Side-chain swaps in a nanobody directed at a DUF6985 domain-containing protein

The target was a DUF6985 domain-containing protein from Crocinitomicaceae, possibly a single domain of it. Its site consisted mostly of loops beside several strands. The binder was a 124-residue nanobody. All structures and changes in binding were computed; none was measured.

Target sequence: MQQINTPTIGTLTQNEKFQEWWRSAAINIPFVGMDLPVTFMDFIPENDALFLKEAEEAIQSFMNLESTYKFQIAEHVMANFKEVASYLGEEGIPKEMKNVNLLSIWNFVYPTEIFMSRRHKADKDVYLILACECEWEKEHGLQFVFRQGRKLTRVSDQDGHLTNADAFDIPDSEDKLLRDF

Starting binder: DVQLVESGGGLVHPGGSLRLSCAASGRSDSLFMVGWFRQAPGKDREFVAAIILANGSTYYADSVQGRFTISRDNDKNSVYLQMNSLKPEDTAVYYCAAWLMKDLPDDFNKPNYWGRGTQVTVSS

Backbone model:
Amino acid sequence: MQQINTPTIGTLTQNEKFQEWWRSAAINIPFVGMDLPVTFMDFIPENDALFLKEAEEAIQSFMNLESTYKFQIAEHVMANFKEVASYLGEEGIPKEMKNVNLLSIWNFVYPTEIFMSRRHKADKDVYLILACECEWEKEHGLQFVFRQGRKLTRVSDQDGHLTNADAFDIPDSEDKLLRDF
Amino acid sequence: DVQLVESGGGLVHPGGSLRLSCAASGRSDSLFMVGWFRQAPGKDREFVAAIILANGSTYYADSVQGRFTISRDNDKNSVYLQMNSLKPEDTAVYYCAAWLMKDLPDDFNKPNYWGRGTQVTVSS
């Protein structure tokens, strides 16, 4: 069982079974306003000399996001809620969310952890996944994905896809969130 | 709301091969990882192999490394375990299992969904 030390994320411990997985203690994430653990999902130090540097840059960018950025991404959160609600019907919508709006929707999103992974095709950048529980999809949860920790690329169930391009098997140029990076 | 159905088990001689299949249905497009556990009589269930659906990364128990290969089809509806060079020690009920990304780093031995299992018997 190995450990690595990094300036911002701190000490990460290698998983005994999945040796490419490394996990930190909870660290303060100013943008989110809480302490969250960080997990690397595909890191082999001998194979990727730049991953630690890029992951550190990504977490620093994420920590430095203005708190008002939440309002810029709130429309994507609402779109996810409305899509799920369309499958549930009115009876399946939580009572507390009947009058939810772009300000109040964040009251129903509960961040739990951060994952970091390299996109294995196209740009091959490090992406940051903010994993959350949410009131409208308790089984499959919610993820927000940020390219290099700073640009939203996907809001979805926690399926681990880093971009809509990958999830829907379309070119990056057709991915509205990704193409403006 | 995810169902997992295994197939492909059976009886085989030592040194032989089998291919197990796991078909996922329901809300299966939200699954993060799919894999296999096995349980021999009187023993604890043990991890065998897993694949992350989004990127194809694979993981294997030491006891099967190099002999078993986990894979997925192109549309990610099915996951396969190709088992080569089978030994009597591989005799077990094999269970398909699936994980949501939530809580995954804490306990890889607690998948969110299980199949009913398929028997693999390696015997002369």

Residues were numbered sequentially along each chain, without an antibody scheme. The site included an aromatic patch (target Phe18 and Trp21) and acidic loops (target Glu137, Glu139 and Asp157). The starting binder, which served as the first lead, engaged it through all three complementarity-determining regions (CDRs) and part of the framework.

1. The predicted outcome for p.Tyr113Arg in CDR3, compared with the current lead, was a large loss. Binder Tyr113 had rested against target Glu139 and hydrogen-bonded to it, whereas the variant could not be placed reliably. Although arginine complements glutamate in charge, it may have been a poor substitute for the rigid ring and its hydroxyl.

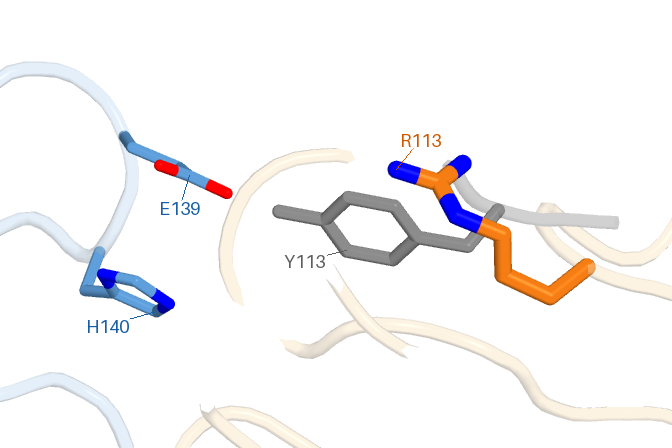
The p.Tyr113Arg swap beside target Glu139 and His140, with the old side chain gray, the new one orange and target residues blue. Throughout, dashed lines are the polar contacts of just the one model drawn; only those that persist from model to model count as bonds in the text.

2. In the presence of p.Ser57Leu in CDR2, predicted binding appeared essentially unaffected. Serine had grazed target His120, while leucine lay against target Asp42. Binder Lys102 gained a hydrogen bond to the backbone of target Lys138, but binder Met33 and Met101 lost contacts, perhaps offsetting the gains. The swap was not kept.

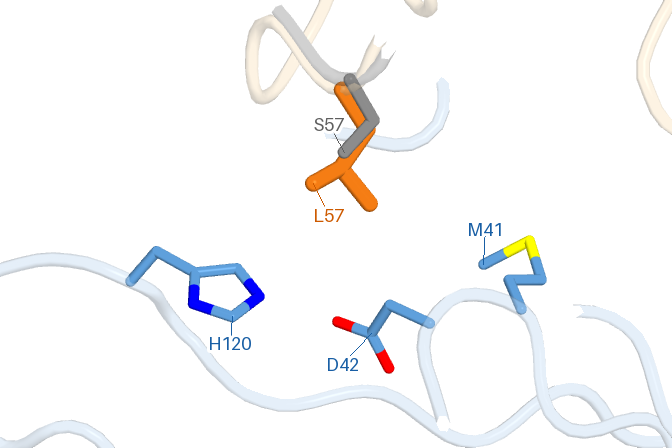
The p.Ser57Leu swap with target Met41, Asp42 and His120.

3. Predicted affinity following p.Pro105Glu in CDR3 turned out higher. Proline had touched target Arg23 and Phe115, yet glutamate made no lasting contact, so its own interactions did not explain the gain. Removing the rigid proline may have let the loop resettle: binder Leu100 reached target His140, and binder Lys102 added contacts with target Gln158 and the Lys138 backbone, although some others were lost. This design became the current lead.

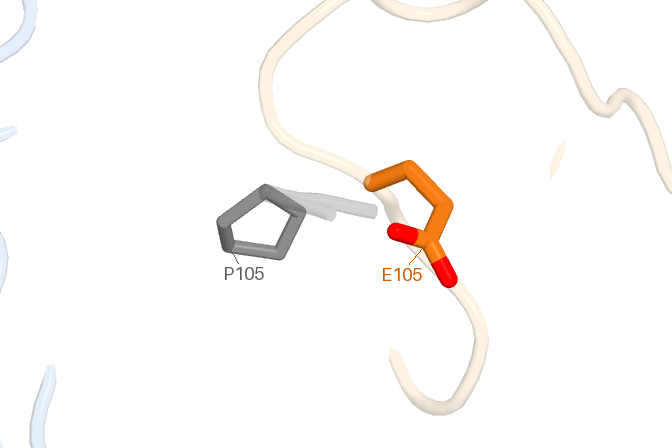
The p.Pro105Glu swap, with the old binder laid onto the new pose and no target residue close enough to draw.

4. The design carrying p.Leu100Val, p.Lys102Arg and p.Tyr113Ser, all in CDR3, was predicted to be a severely impaired binder. The shorter valine only skimmed target Glu139 and His140. Arginine hydrogen-bonded to the backbone of target Lys138 and Glu139, but gave up lysine's contact with target His140, and serine lost the tyrosine's bond to target Glu139. Reduced coverage of this loop was a plausible cause. The lead stood.

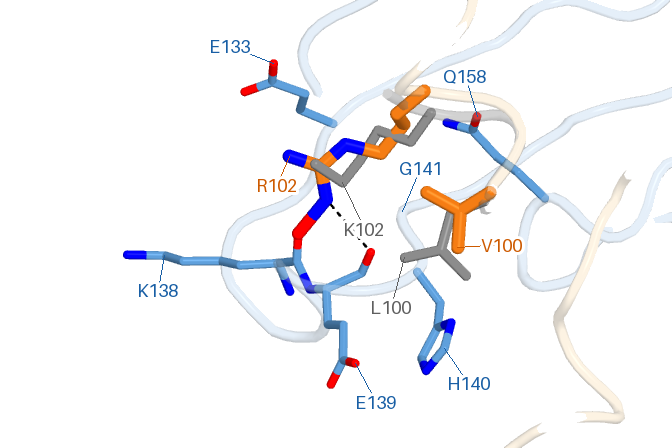
The p.Lys102Arg and p.Leu100Val swaps with target Lys138, Glu139, His140 and Gln158.

5. For p.Arg27Asn (CDR1), p.Ala54Tyr (CDR2) and p.Lys102Asp (CDR3), the computed result against the current lead was a large loss. No dependable pose emerged. The swaps removed the arginine that paired with target Glu137, introduced an acid beside target Glu139, and put a bulky ring where alanine had fitted against target Gly160 and His161. Any of these could have contributed, and none was retained.

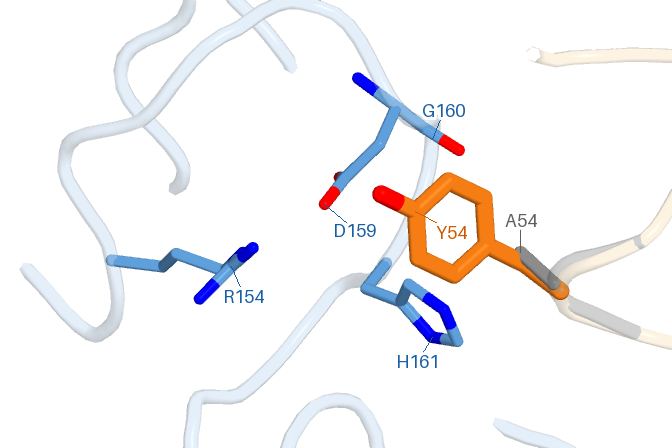
The p.Ala54Tyr swap near target Asp159, Gly160 and His161, with the variant laid onto the earlier design's pose.

6. With p.Asn55Tyr (CDR2), p.Met101Ile and p.Tyr113Thr (both CDR3), modelled binding appeared greatly diminished. The variant's placement was uncertain. In the current lead, binder Asn55 met target His120, and the flexible Met101 reached target Met41, Phe115, Ile129 and Gln158. Branched isoleucine may have fitted that largely hydrophobic surface poorly, and threonine was probably too short to preserve the bond to target Glu139. The design was dropped.

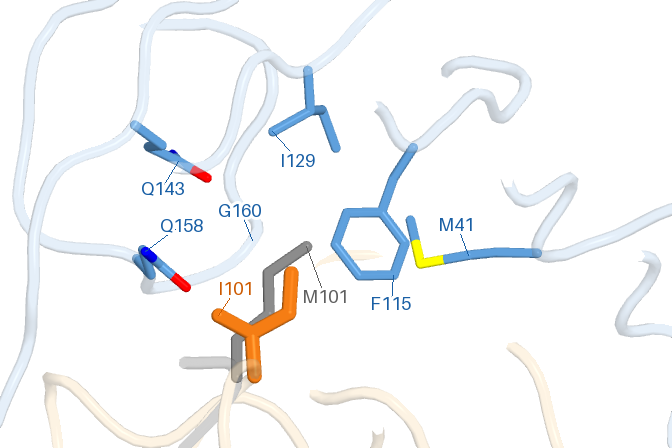
The p.Met101Ile swap among target Met41, Phe115, Ile129 and Gln158.

7. Computed affinity after p.Ser30Val (CDR1), p.Asp107Asn and p.Asn109Phe (both CDR3) came out far lower. Valine still touched target His140 and Asp157 but lacked serine's hydroxyl for bonding to the latter. Position 107 lost its marginal contacts, while phenylalanine settled against target Lys17. Binder Phe47 and Tyr59 also lost contacts with the aromatic patch, so the damage may have been spread across the interface. The lead was unchanged.

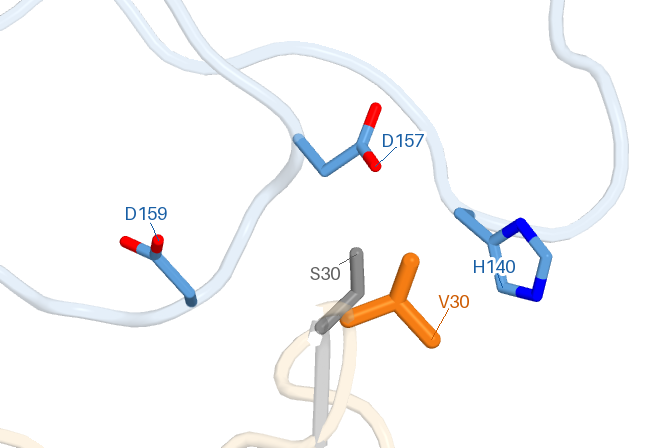
The p.Ser30Val swap with target His140, Asp157 and Asp159.

8. The design with p.Ser30Pro (CDR1) and p.Asp103Arg (CDR3) was modelled as a much poorer binder. Proline added contact with target Asp159 but could not donate the hydrogen bond to target Asp157. Aspartate had only brushed target Glu139, and arginine found no stable partner despite its opposite charge. Binder Phe32 also left target Trp21. Neither swap was kept.

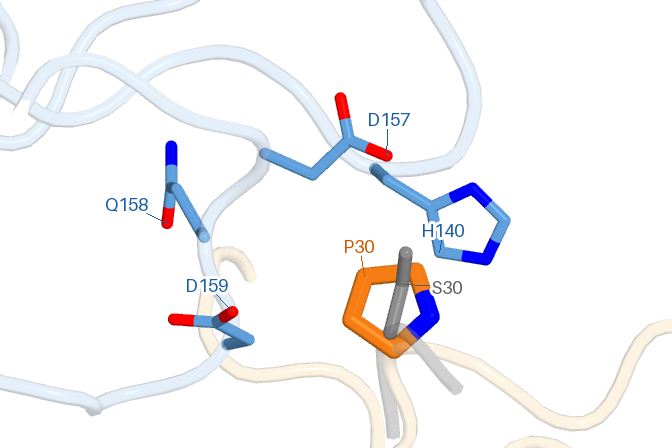
The p.Ser30Pro swap with target His140, Asp157, Gln158 and Asp159.

9. The predicted outcome for p.Met33Ala (CDR1), p.Leu104Phe and p.Phe108Trp (both CDR3), relative to the current lead, was a gain. Neither residue at position 33 held a persistent contact. Phe104 kept leucine's contact with target Trp21 and added target Phe18, while Trp108 covered target Lys17 and Phe18 instead of Phe18 and Trp21. Binder Glu105 now hydrogen-bonded to target Asn15. Larger rings may have suited the aromatic patch, although no swap was tested alone. All three were carried forward.

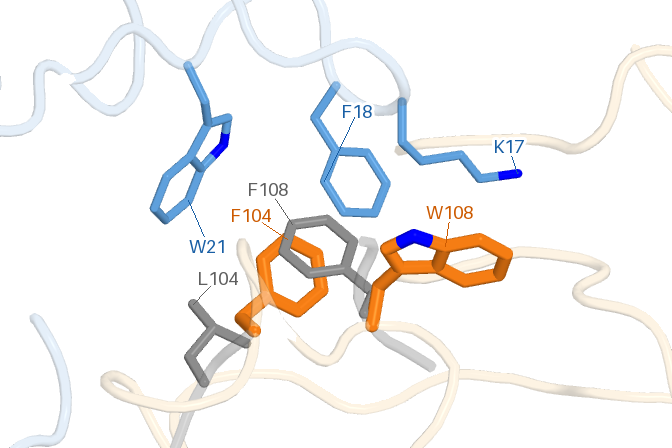
The p.Phe108Trp and p.Leu104Phe swaps with target Lys17, Phe18 and Trp21.

10. In the presence of p.Arg27Thr, p.Ser30Lys (both CDR1) and p.Glu105Asp (CDR3), predicted binding appeared sharply diminished. The complex could not be modelled with confidence. Threonine could not reproduce arginine's salt bridges to target Glu137 and Asp157, and lysine replaced the small hydroxyl group bonded to target Asp157. Aspartate may have been too short for glutamate's links to target Asn15 and Arg23. The lead stood.

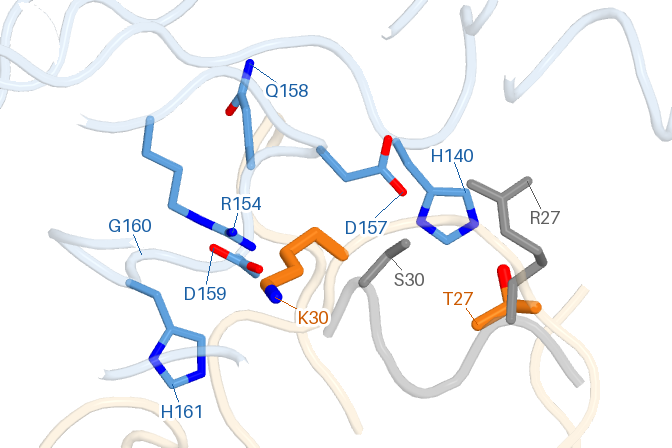
The p.Ser30Lys and p.Arg27Thr swaps near target His140 and Asp157, with the variant laid onto the earlier design's pose.

11. Predicted affinity following p.Phe32Trp (CDR1) and p.Ala54Leu (CDR2) turned out much lower. Tryptophan retained target Trp21 and Met41 but lost target Gly160. Leucine added target His120 to alanine's contacts with Gly160 and His161. The extra bulk may have shifted the binder, since its Tyr59 no longer hydrogen-bonded to target Trp21 and its Phe47 left target Lys17. Both swaps were discarded.

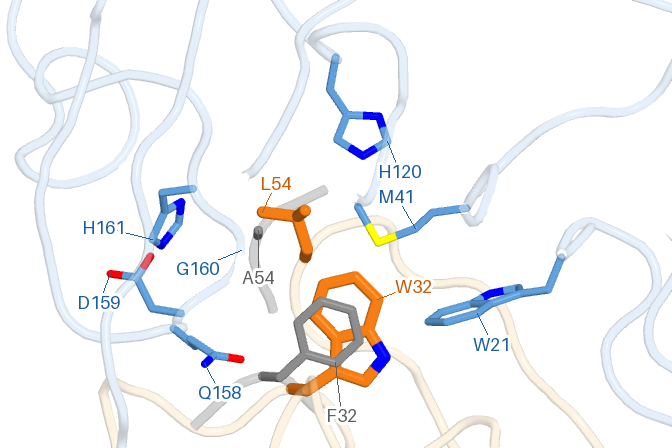
The p.Phe32Trp and p.Ala54Leu swaps with target Trp21, Met41, His120, Gly160 and His161.

12. The design carrying p.Ser30Asn (CDR1) and p.Asp106Asn (CDR3) was predicted to be an impaired binder. Asn30 preserved the hydrogen bond to target Asp157 but no longer touched target His140. Neutralizing position 106 removed its salt bridge to target Arg23, and binder Glu105 lost its bond to target Asn15. Even these conservative swaps seemed to cost useful interactions, and the lead was retained.

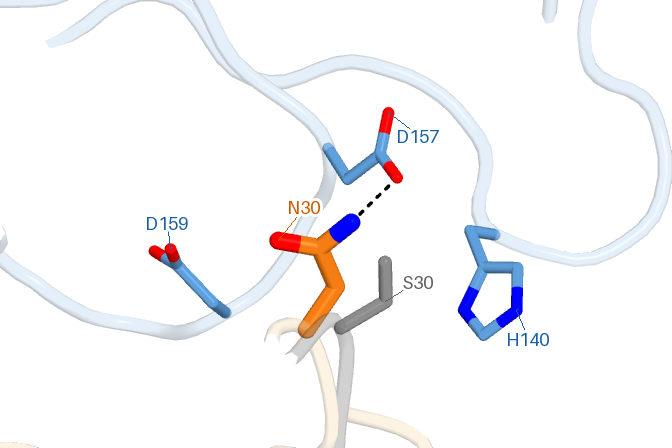
The p.Ser30Asn swap with target His140, Asp157 and Asp159.

13. For p.Ser30Arg (CDR1), p.Leu53Ser (CDR2) and p.Asp106Leu (CDR3), the computed result against the current lead was a large loss. Arginine formed salt bridges with target Glu83 and Asp157, but binder positions 27 and 30 both lost target His140. Position 53 remained peripheral. Leucine traded the salt bridge to target Arg23 for contact with target Asn15, Phe18 and Trp21. The new contacts apparently did not compensate, and the design was dropped.

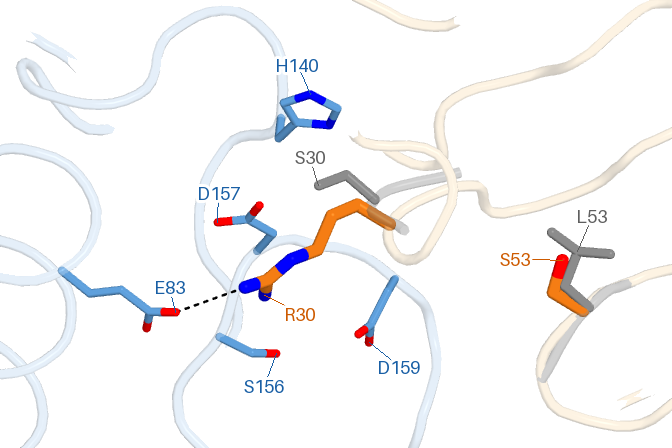
The p.Ser30Arg and p.Leu53Ser swaps, with target Glu83, His140 and Asp157.

14. With p.Arg27Phe (CDR1) and p.Tyr113Ser (CDR3), modelled binding appeared greatly diminished. Phenylalanine forfeited the salt bridges to target Glu137 and Asp157 and only grazed target His140, while serine fell out of contact with target Glu139. Both swaps thus removed polar links to the acidic loops, a likely cause of the decline. Neither was kept.

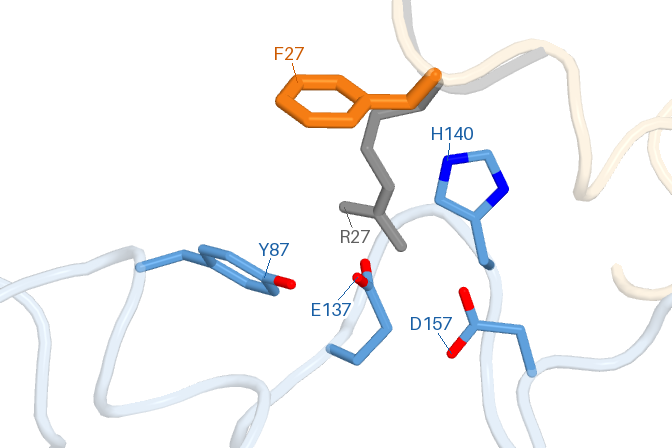
The p.Arg27Phe swap with target Tyr87, Glu137, His140 and Asp157.

15. Computed affinity after p.Ser30Ile, p.Phe32Tyr (both CDR1) and p.Ala54Gly (CDR2) came out far lower. No reliable arrangement was obtained. Isoleucine could not hydrogen-bond to target Asp157, tyrosine added a hydroxyl to the ring that had met target Trp21, Met41 and Gly160, and glycine removed the methyl group beside target Gly160 and His161. Their separate effects remained unresolved, and the lead stood.

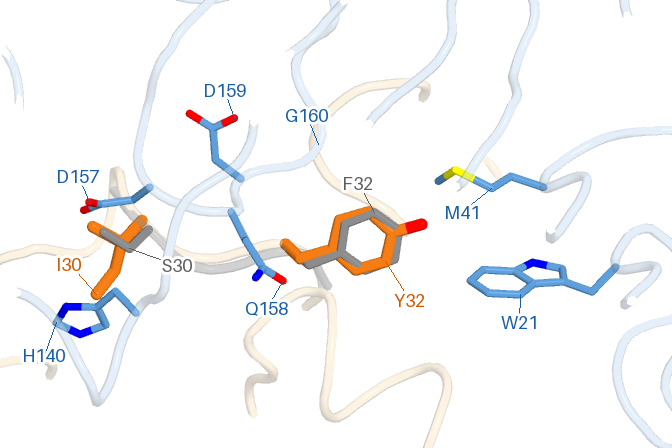
The p.Phe32Tyr and p.Ser30Ile swaps with target Trp21, Met41, His140, Asp157 and Gly160.

16. The design with p.Leu31Glu (CDR1) and p.Trp108Leu (CDR3) was modelled as a much poorer binder. Its position on the target was uncertain. Binder Leu31 had lain at the edge of target Asp159, which might repel a glutamate, and leucine at 108 offered less surface than tryptophan for covering target Lys17 and Phe18. The design was set aside.

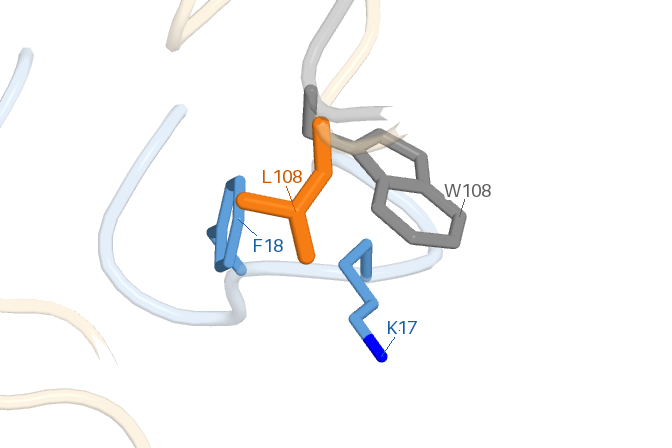
The p.Trp108Leu swap beside target Lys17 and Phe18, with the variant laid onto the earlier design's pose.

17. The predicted outcome for p.Asp29Gly (CDR1) and p.Asp106Arg (CDR3), compared with the current lead, was a gain. Position 29 stayed marginal to target Asp159, though glycine may have relieved repulsion there. Arg106 exchanged aspartate's salt bridge to target Arg23 for one to target Glu113, while lying against Arg23 despite their like charges. Binder Phe47 also regained target Phe18. The swaps were not tested separately, and both entered the current lead.

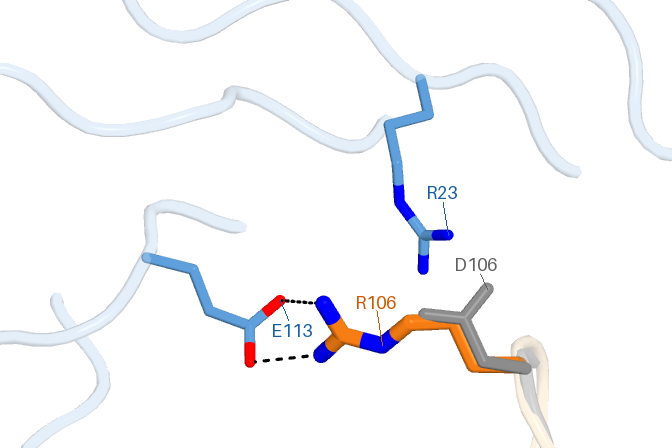
The p.Asp106Arg swap with target Arg23 and Glu113.

18. In the presence of p.Ser30Arg (CDR1), p.Tyr59Ala (CDR2) and p.Leu100Pro (CDR3), predicted binding appeared sharply diminished. Arginine paired with target Asp157, but binder positions 27 and 30 again lost target His140. Alanine kept contact with target Phe18 while losing both the packing and the hydrogen bond to target Trp21. Proline made only glancing contact with target Glu139. Both the aromatic patch and the acidic loops seemed less well engaged, and the swaps were not kept.

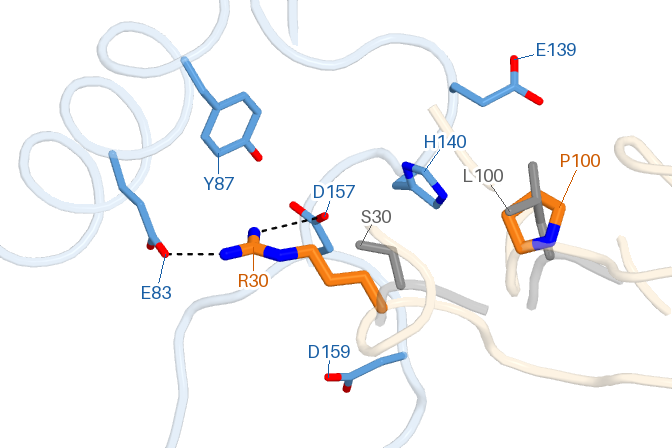
The p.Ser30Arg and p.Leu100Pro swaps with target Glu139, His140 and Asp157.

The best design overall was design 17, which combined p.Asp29Gly, p.Met33Ala, p.Leu104Phe, p.Pro105Glu, p.Asp106Arg and p.Phe108Trp. It was predicted to bind far better than the starting nanobody, with a confidently modelled interface.

Final binder: DVQLVESGGGLVHPGGSLRLSCAASGRSGSLFAVGWFRQAPGKDREFVAAIILANGSTYYADSVQGRFTISRDNDKNSVYLQMNSLKPEDTAVYYCAAWLMKDFERDWNKPNYWGRGTQVTVSS

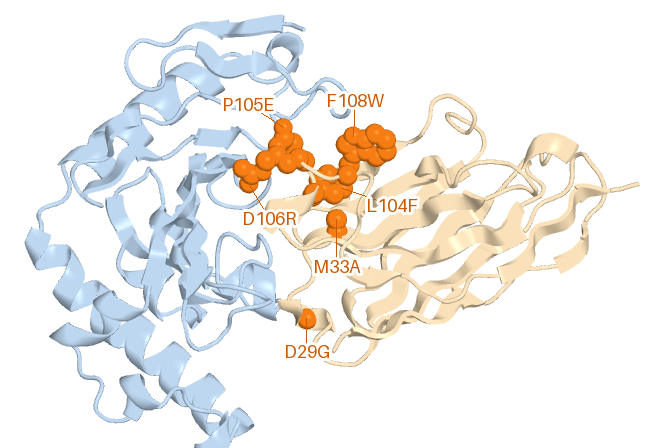
The whole final complex, with the target pale blue, the binder pale orange and the side chains that differ from the start as orange spheres.

For this target, the predictions favored aromatic residues around target Phe18 and Trp21, supplied by binder Phe32, Phe47, Tyr59, Phe104 and Trp108. At the acidic loops they favored a positive charge at binder position 27, a small hydrogen-bond donor at 30, and Leu100 and Tyr113 against target Glu139. The favored designs also kept a small alanine at 54 and a flexible methionine at 101. Near target Arg23 and Glu113, the preferred combination was glutamate at binder position 105 and a salt-bridging residue at 106, which was arginine in the best design.

The predictions argued against replacing binder Arg27, Ser30 or Tyr113, altering Phe32 or Ala54, or leaving position 106 uncharged. Among these, only Tyr113 was swapped alone, so the other cautions rested on combined changes. Placing arginine near an acidic target residue did not by itself ensure a predicted gain.